Researcher: Which surface of the target does this minibinder cover?

Modeller: The target is an FMN-dependent NADH:quinone oxidoreductase from Mycoplasmatota. Two binder helices lie across a patch formed by a helix, a strand and neighbouring loops. All structures and binding effects here are computed estimates that experiments would need to confirm.

Researcher: The target sequence is: MKKVLVLRTSVNANSITDTLTNEFLKIYTAKNPADQIIELDLNSENLIPLTKNNIGEYFSSLKADKYIELLKSVDKVIVTAPMYNFNVPATLKIFFDMIAQAQKTFTYKADGAHGLLTHISAQIISSQGAPIGWYDWADTTVWTSKMCEFLGMNVTGIIKFAGSKVAGFNFEEVNWSKEVEKDALAF

The 68-residue starting binder is: MSDYRSLTFIEALGRIDELIEEADRRGLLDGEEVREAIARLQQIAFNDDQEGAYELIEALEQRLARGQ

The predicted pose of the binder on its target:
């Protein structure tokens, strides 16, 4: 039995990212019926942004402990990272700021920092309105995958659905299900 | 005392991490002190505070020396 943590971040009622994630989980749970799915909607969490006024105690705060213990307890993480204003959802950025703590999720060594969450396989699922290539400097999956890797996770797949705001777009006419299936079977 | 001022900044961060673990293992720091030392380490790293890194190494090495 494996435990899978799903980090929900979408703010949209009809989220493409959530639709992709739900289909991923449908395929995954059909193949892995004994595995436990743990959902964490970051929009419902009391997340604490890092500021000038709290940096002195931010990384010693016990408020992140429940998330750190959850991450230590799971085998797999699905990170949803739709694009809002050319970057990840604010809740996702704050979540990573809270849980990135020395000696808990990474450690400093003489050759640099090393992640401690080496037991985790991670899947990233994102969507964006603009087509691939329009804003090459903006990619929520790059930042998200590098944060996961910094913490020691093994990123097994990245689903990036793009172009939902292009004229003539029809989500049901796009063959997204094959990419989702491929990644879900590899997870 | 070690020759900690010859360390690069990255090496000094690693030395601090190591010293915190050792002092904790030997019971020389309580849980709050460990958390405070780790928070100071991350604050040093965020600020590129090389002198602060050396000062923390010195403080931790002195704590270990007195605990023998």
């Amino acid at each position: 039995m494996k435990k899978v943590l799903v980090l929900r971040t979408s703010v949209n009622a009809n989220s493409i990212t959530d639709t992709l994630t739900n289909e991923f989980l449908k395929i995954y749970t059909a193949k892995n019926p004994a595995d436990q799915i743990i959902e964490l909607d970051l929009n419902s969490e009391n997340l604490i942004p890092l500021t000038k006024n709290n940096i002195g105690e931010y990384f010693s705060s016990l408020k992140a402990d429940k998330y750190i213990e959850l991450l230590k307890s799971v085998d797999k993480v699905i990170v949803t990272a739709p694009m809002y204003n050319f970057n990840v959802p604010a809740t996702l950025k704050i979540f990573f700021d809270m849980i990135a703590q020395a000696q808990k999720t990474f450690t400093y060594k003489a050759d640099g920092a090393h992640g401690l969450l080496t037991h985790i396989s991670a899947q990233i699922i994102s969507s964006q309105g603009a087509p691939i290539g329009w804003y090459d400097w903006a990619d929520t999956t790059v930042w998200t995958s590098k944060m996961c890797e910094f913490l020691g996770m093994n990123v097994t797949g990245i689903i990036k659905f793009a172009g939902s705001k292009v004229a003539g777009f029809n989500f049901e006419e796009v063959n997204w299900s094959k990419e989702v299936e491929k990644d879900a079977l590899a997870f | 005392m070690s020759d900690y001022r010859s360390l690069t900044f990255i090496e000094a961060l690693g030395r601090i991490d190591e010293l915190i673990e050792e002092a904790d293992r030997r019971g020389l720091l309580d849980g709050e002190e460990v958390r405070e030392a780790i928070a100071r380490l991350q604050q040093i790293a965020f600020n590129d505070d090389q002198e602060g890194a050396y000062e923390l190494i010195e403080a931790l090495e002195q704590r270990l020396a007195r605990g023998q």

We compare each trial with the best design so far, the reference. The first makes L13A, D17F and Q42F. On binder helix 1, L13 rests against target Y108, and D17 hydrogen-bonds to target Q103, T107 and the Y108 backbone. On helix 2, Q42 nestles among target F59, Q101, A102 and F106, bonding to the backbone of A100 and A102. What happens to binding?

Modeller: It likely drops sharply, and no reliable bound arrangement emerges. Phenylalanine cannot replace those side-chain hydrogen bonds, and alanine offers less surface than leucine, so all three mutations may contribute.

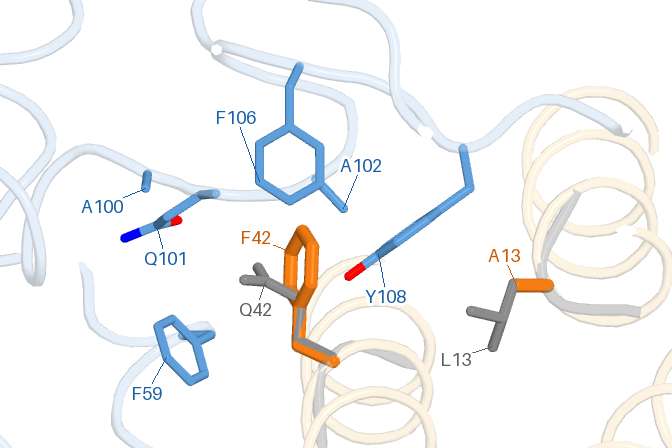
Q42F and L13A are laid onto the earlier pose near target F59, A102, F106 and Y108, with old side chains gray, new ones orange and target residues blue. Here and below, any dashes link polar atoms that lie close in one sampled model; a bond that most other predictions lack is treated as absent in the text.

Researcher: Binder E11 grazes target A110, and binder E21 grazes target Q103 and T107. Do E11Q and E21A weaken or strengthen the association?

Modeller: They are predicted to do neither, so they are not kept. Binder Q11 settles against target A110, binder D17 gains packing against target T107, and A21 still brushes target Q103. These two peripheral charges seem dispensable.

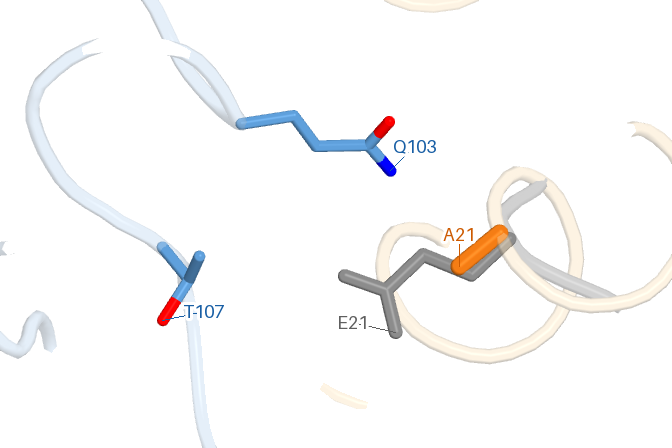
E21A is shown beside target Q103 and T107.

Researcher: Next come I10T, Q43E and F46I. Binder I10 skims the target's K109–G112 loop, Q43 skims target I55 and G56, and F46 leans on target F59. Where does this variant stand?

Modeller: Far ahead of the reference in predicted binding, and all three mutations carry forward. T10 still only skims the loop, but E43 now lies against target I55, and I46 meets both I55 and F59. A compact, branched side chain may fit this hydrophobic patch better than a ring, though no mutation is tested alone.

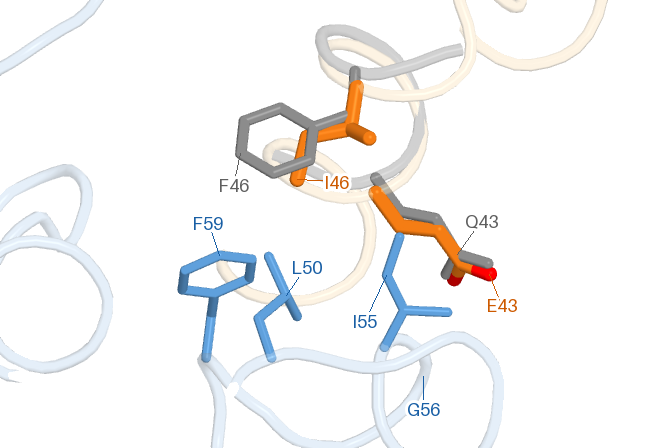
F46I and Q43E are shown with target L50, I55, G56 and F59.

Researcher: Binder F9 has no lasting target contact, while E21 and V34 brush target Q103. Is a variant with F9L, E21A and V34T worse at binding?

Modeller: No, it is modelled as equivalent, and the reference stays. L9 and T34 make no consistent contact, and A21 still brushes target Q103. These positions probably contribute little directly.

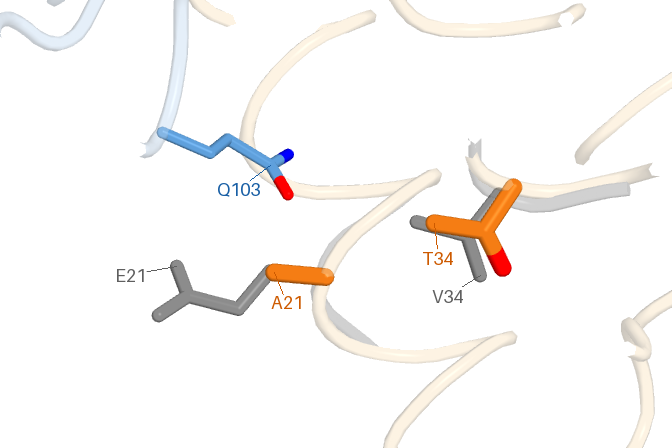
E21A and V34T are shown around target Q103.

Researcher: Binder V34 lightly touches target Q103, and A39 sits against target F59 and S60. Were the binder to carry V34H and A39W, how would it fare?

Modeller: Likely far worse than the reference. H34 hydrogen-bonds to target Q103, and W39 meets target G56 and S60, bonding to the G56 backbone. However, binder R35 loses target L62, and binder E43 and I46 lose target I55. The bulky tryptophan may prop helix 2 away, costing more than the new bonds return.

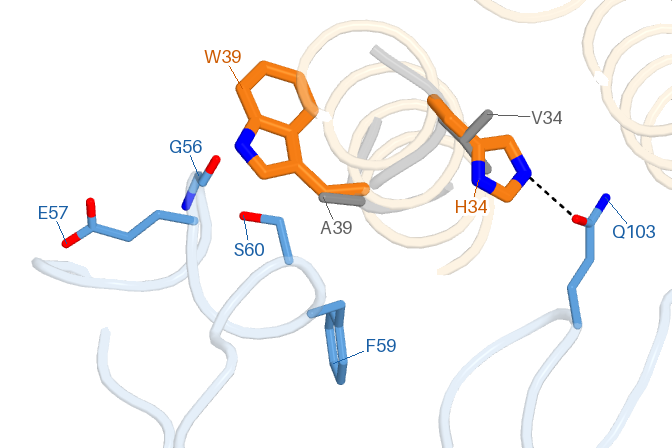
A39W and V34H are shown with target G56, F59, S60 and Q103.

Researcher: Binder T10 skims the target's K109–G112 loop, and A45 rests on target Y108. After T10V and A45V, does the binder attach better?

Modeller: No, it is predicted to attach much less well. Both valines keep those contacts, but binder Q42 loses target F106. Extra bulk at 45 or the missing hydroxyl at 10 could matter, though the contacts hardly explain so large a drop.

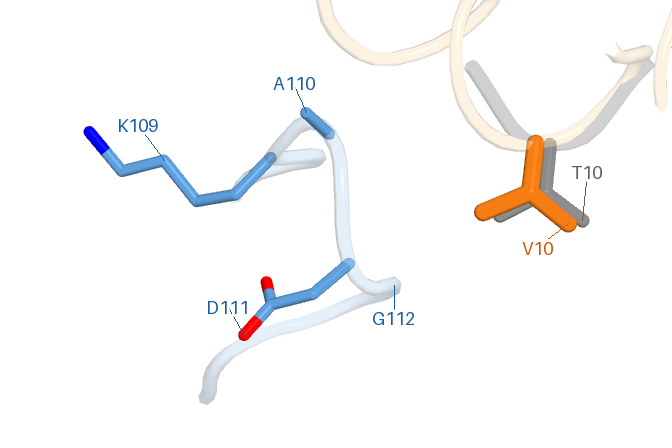
T10V is shown beside target K109, A110, D111 and G112.

Researcher: Binder L13 lies against target Y108, E36 grazes target S60, and I38 covers target A102 and Q103. What happens to binding with L13F, E36L and I38M?

Modeller: It likely falls steeply. The binder has no dependable placement, so its new contacts are unknown. A rigid ring at 13 might crowd target Y108, but the other mutations could share responsibility.

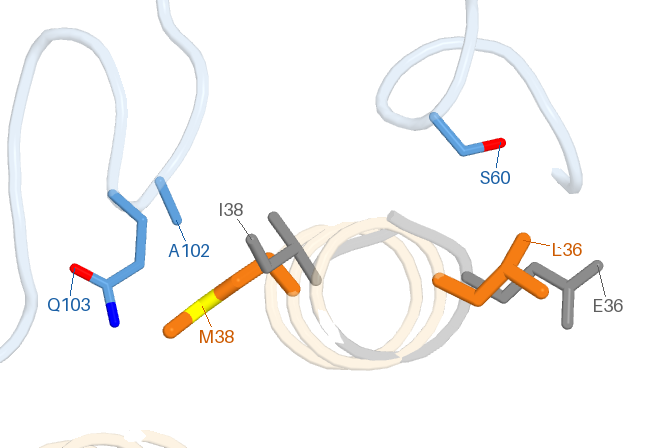
I38M and E36L are shown with target S60, A102 and Q103.

Researcher: Binder D17 hydrogen-bonds to target Q103, T107 and Y108, while A39 fits against target F59 and S60. Do D17Y and A39V weaken or strengthen the association?

Modeller: They are expected to weaken it greatly, with no convincing complex. Both aromatic replacements at 17 accompany this result, suggesting the site favors a short hydrogen-bond acceptor. Valine may also crowd position 39.

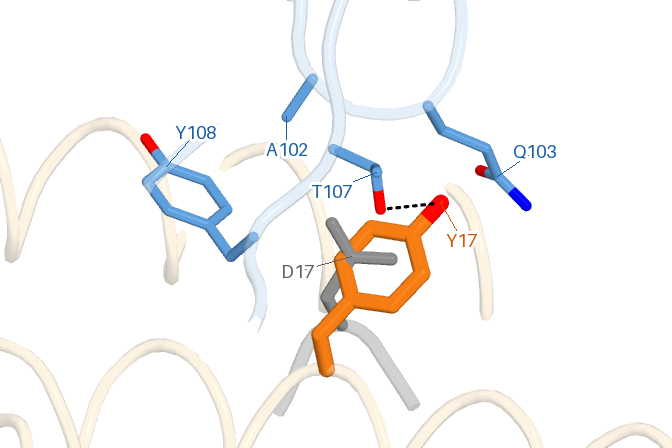
D17Y is shown with target A102, Q103, T107 and Y108.

Researcher: Binder R35 lies along target S60 and L62, and I46 spans target I55 and F59. Where do R35F and I46Y leave the design?

Modeller: Far behind the reference in computed binding. F35 keeps those partners and adds target K104. Y46 keeps target F59 but trades I55 for L50, and binder E43 also loses target I55. Uncovering that residue may be costly, as may removing the arginine's charge.

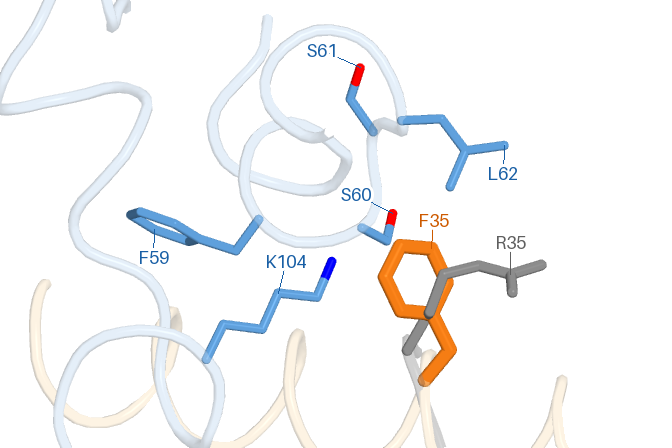
R35F is shown with target S60, L62 and K104.

Researcher: Binder I20 brushes target Q103, while L41 and A45 press on target Y108. Is a variant with I20G, L41H and A45E worse at binding?

Modeller: Yes, it is predicted to be far worse, with no trustworthy docked position. Polar or charged groups probably cover the target's tyrosine ring poorly, and glycine may destabilize helix 1.

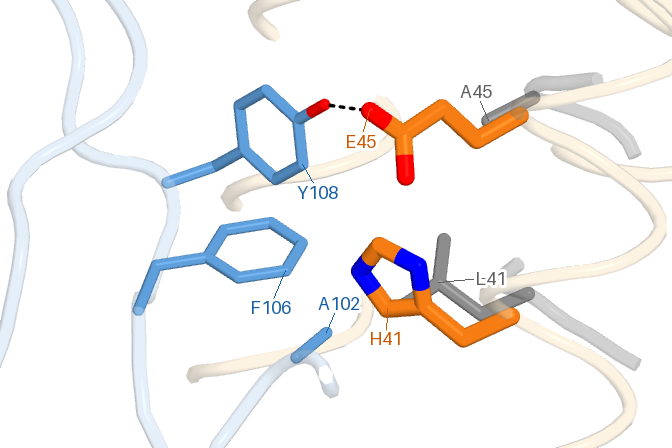
L41H and A45E are shown with target A102, F106 and Y108.

Researcher: Binder E21 grazes target Q103, I38 covers target A102 and Q103, and L41 meets target Y108. How would the binder fare carrying E21R, I38V and L41R?

Modeller: Likely much worse than the reference, and the binding geometry is again uncertain. Arginine at 41 may bury a charge where nonpolar packing is needed, a preference consistent with the histidine trial.

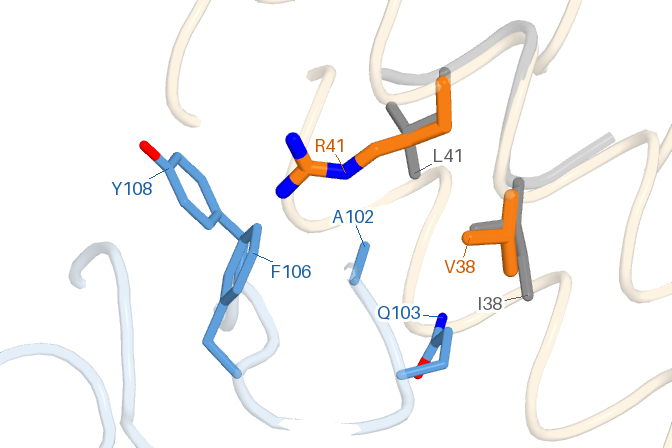
I38V and L41R are shown with target A102, Q103, F106 and Y108.

Researcher: Binder V34 skims target Q103, I38 rests on target A102 and Q103, and E43 lies against target I55. Does the binder attach better after V34N, I38V and E43W?

Modeller: No, it is modelled as attaching less well. N34 and V38 keep those contacts, but W43 finds no stable partner. Binder I46 loses target I55, and binder R35 loses target S60. Poorer coverage of I55 is again a plausible cause.

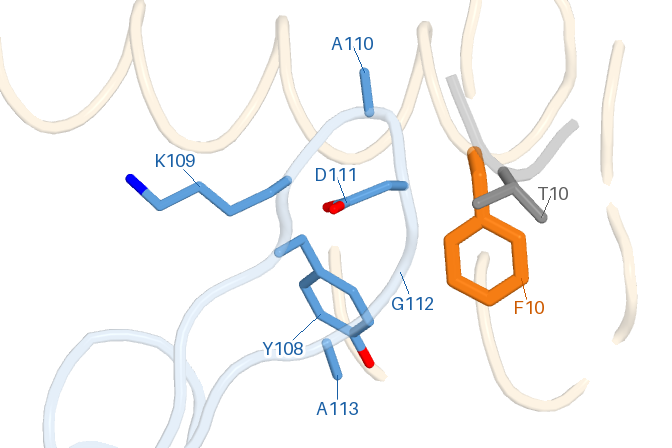
T10F is shown beside the target's Y108–A113 stretch.

Researcher: That trial follows one we have skipped, made from the same reference: T10F and I46M. Binder T10 skims the target's K109–G112 loop, and I46 spans target I55 and F59. What happens to binding there?

Modeller: It likely drops sharply, further than with V34N, I38V and E43W. F10 settles against target G112, while M46 meets target L50 and F59. Binder positions 43 and 46 both lose target I55, so the two trials may share a weakness.

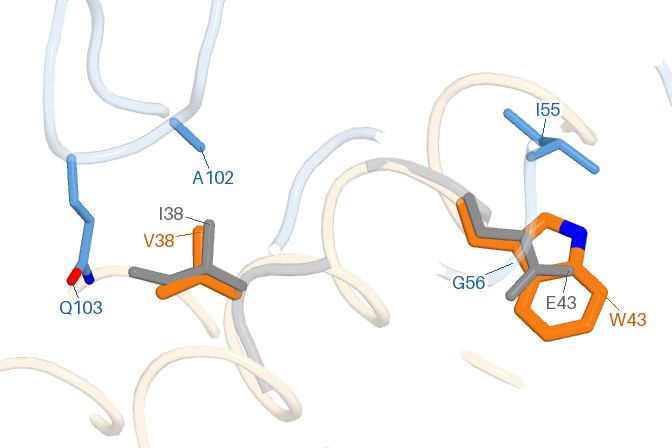
I38V and E43W are shown with target I55, G56, A102 and Q103.

Researcher: In the reference, binder E11 rests on target A110, E36 grazes target S60, and I38 covers target A102 and Q103. Do E11D, E36I and I38R weaken or strengthen the association?

Modeller: They are predicted to weaken it. D11 only just reaches target A110, and I36 has no consistent contact. R38 hydrogen-bonds to target Q103, but both it and binder Q42 lose packing against target A102. The new bond probably does not repay the lost fit.

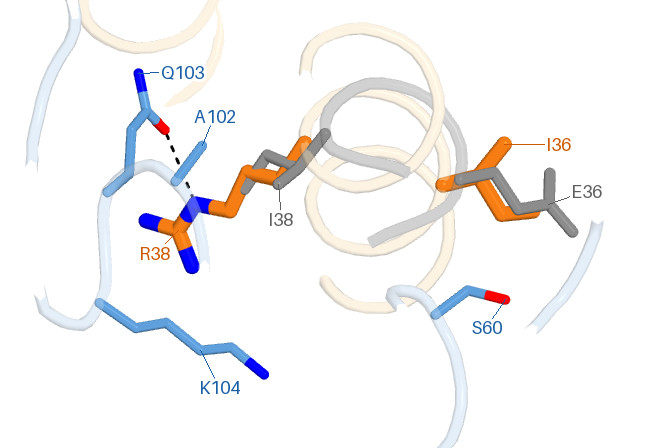
I38R and E36I are shown with target S60, A102, Q103 and K104.

Researcher: Binder V34 brushes target Q103, and I38 sits on target A102 and Q103. Where does a variant with V34T and I38L stand?

Modeller: Ahead of the reference in predicted binding, so both mutations are kept. T34 makes no lasting contact, L38 keeps the same partners, and binder R35 loses target S60. The contacts do not explain the gain. Leucine's different branching may fit better, but its effect is not isolated.

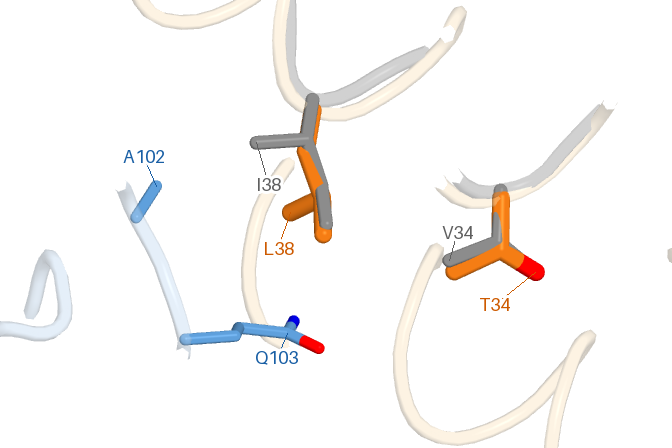
I38L and V34T are shown with target A102 and Q103.

Researcher: Which design is best overall?

Modeller: The one carrying I10T, V34T, I38L, Q43E and F46I, with a confidently modelled interface and far better predicted binding than the start. Its sequence is: MSDYRSLTFTEALGRIDELIEEADRRGLLDGEETREALARLQEIAINDDQEGAYELIEALEQRLARGQ

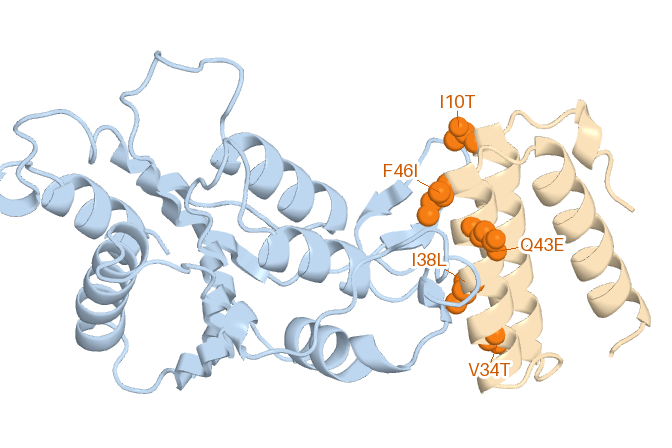
The final complex shows the target in pale blue and the binder in pale orange, with side chains that differ from the start as orange spheres.

Researcher: What does this target want from a binder?

Modeller: The predictions favor two polar anchors on the binder: D17, bonding to target Q103, T107 and Y108, and Q42, bonding to the target backbone at A100 and A102. Around them, they favor closely fitted nonpolar side chains: L13, L41 and a small A45 against target Y108, L38 on target A102 and Q103, and a small A39 against target F59 and S60. Binder I46 should bridge target I55 and F59, with binder E43 also reaching I55 and binder R35 lying along target L62.

Since mutations come in groups, these preferences are inferences. They argue against aromatic replacements for the anchors, bulk at 39 or 45, polar groups against the target's Y108 ring, and new contacts gained at the expense of target I55.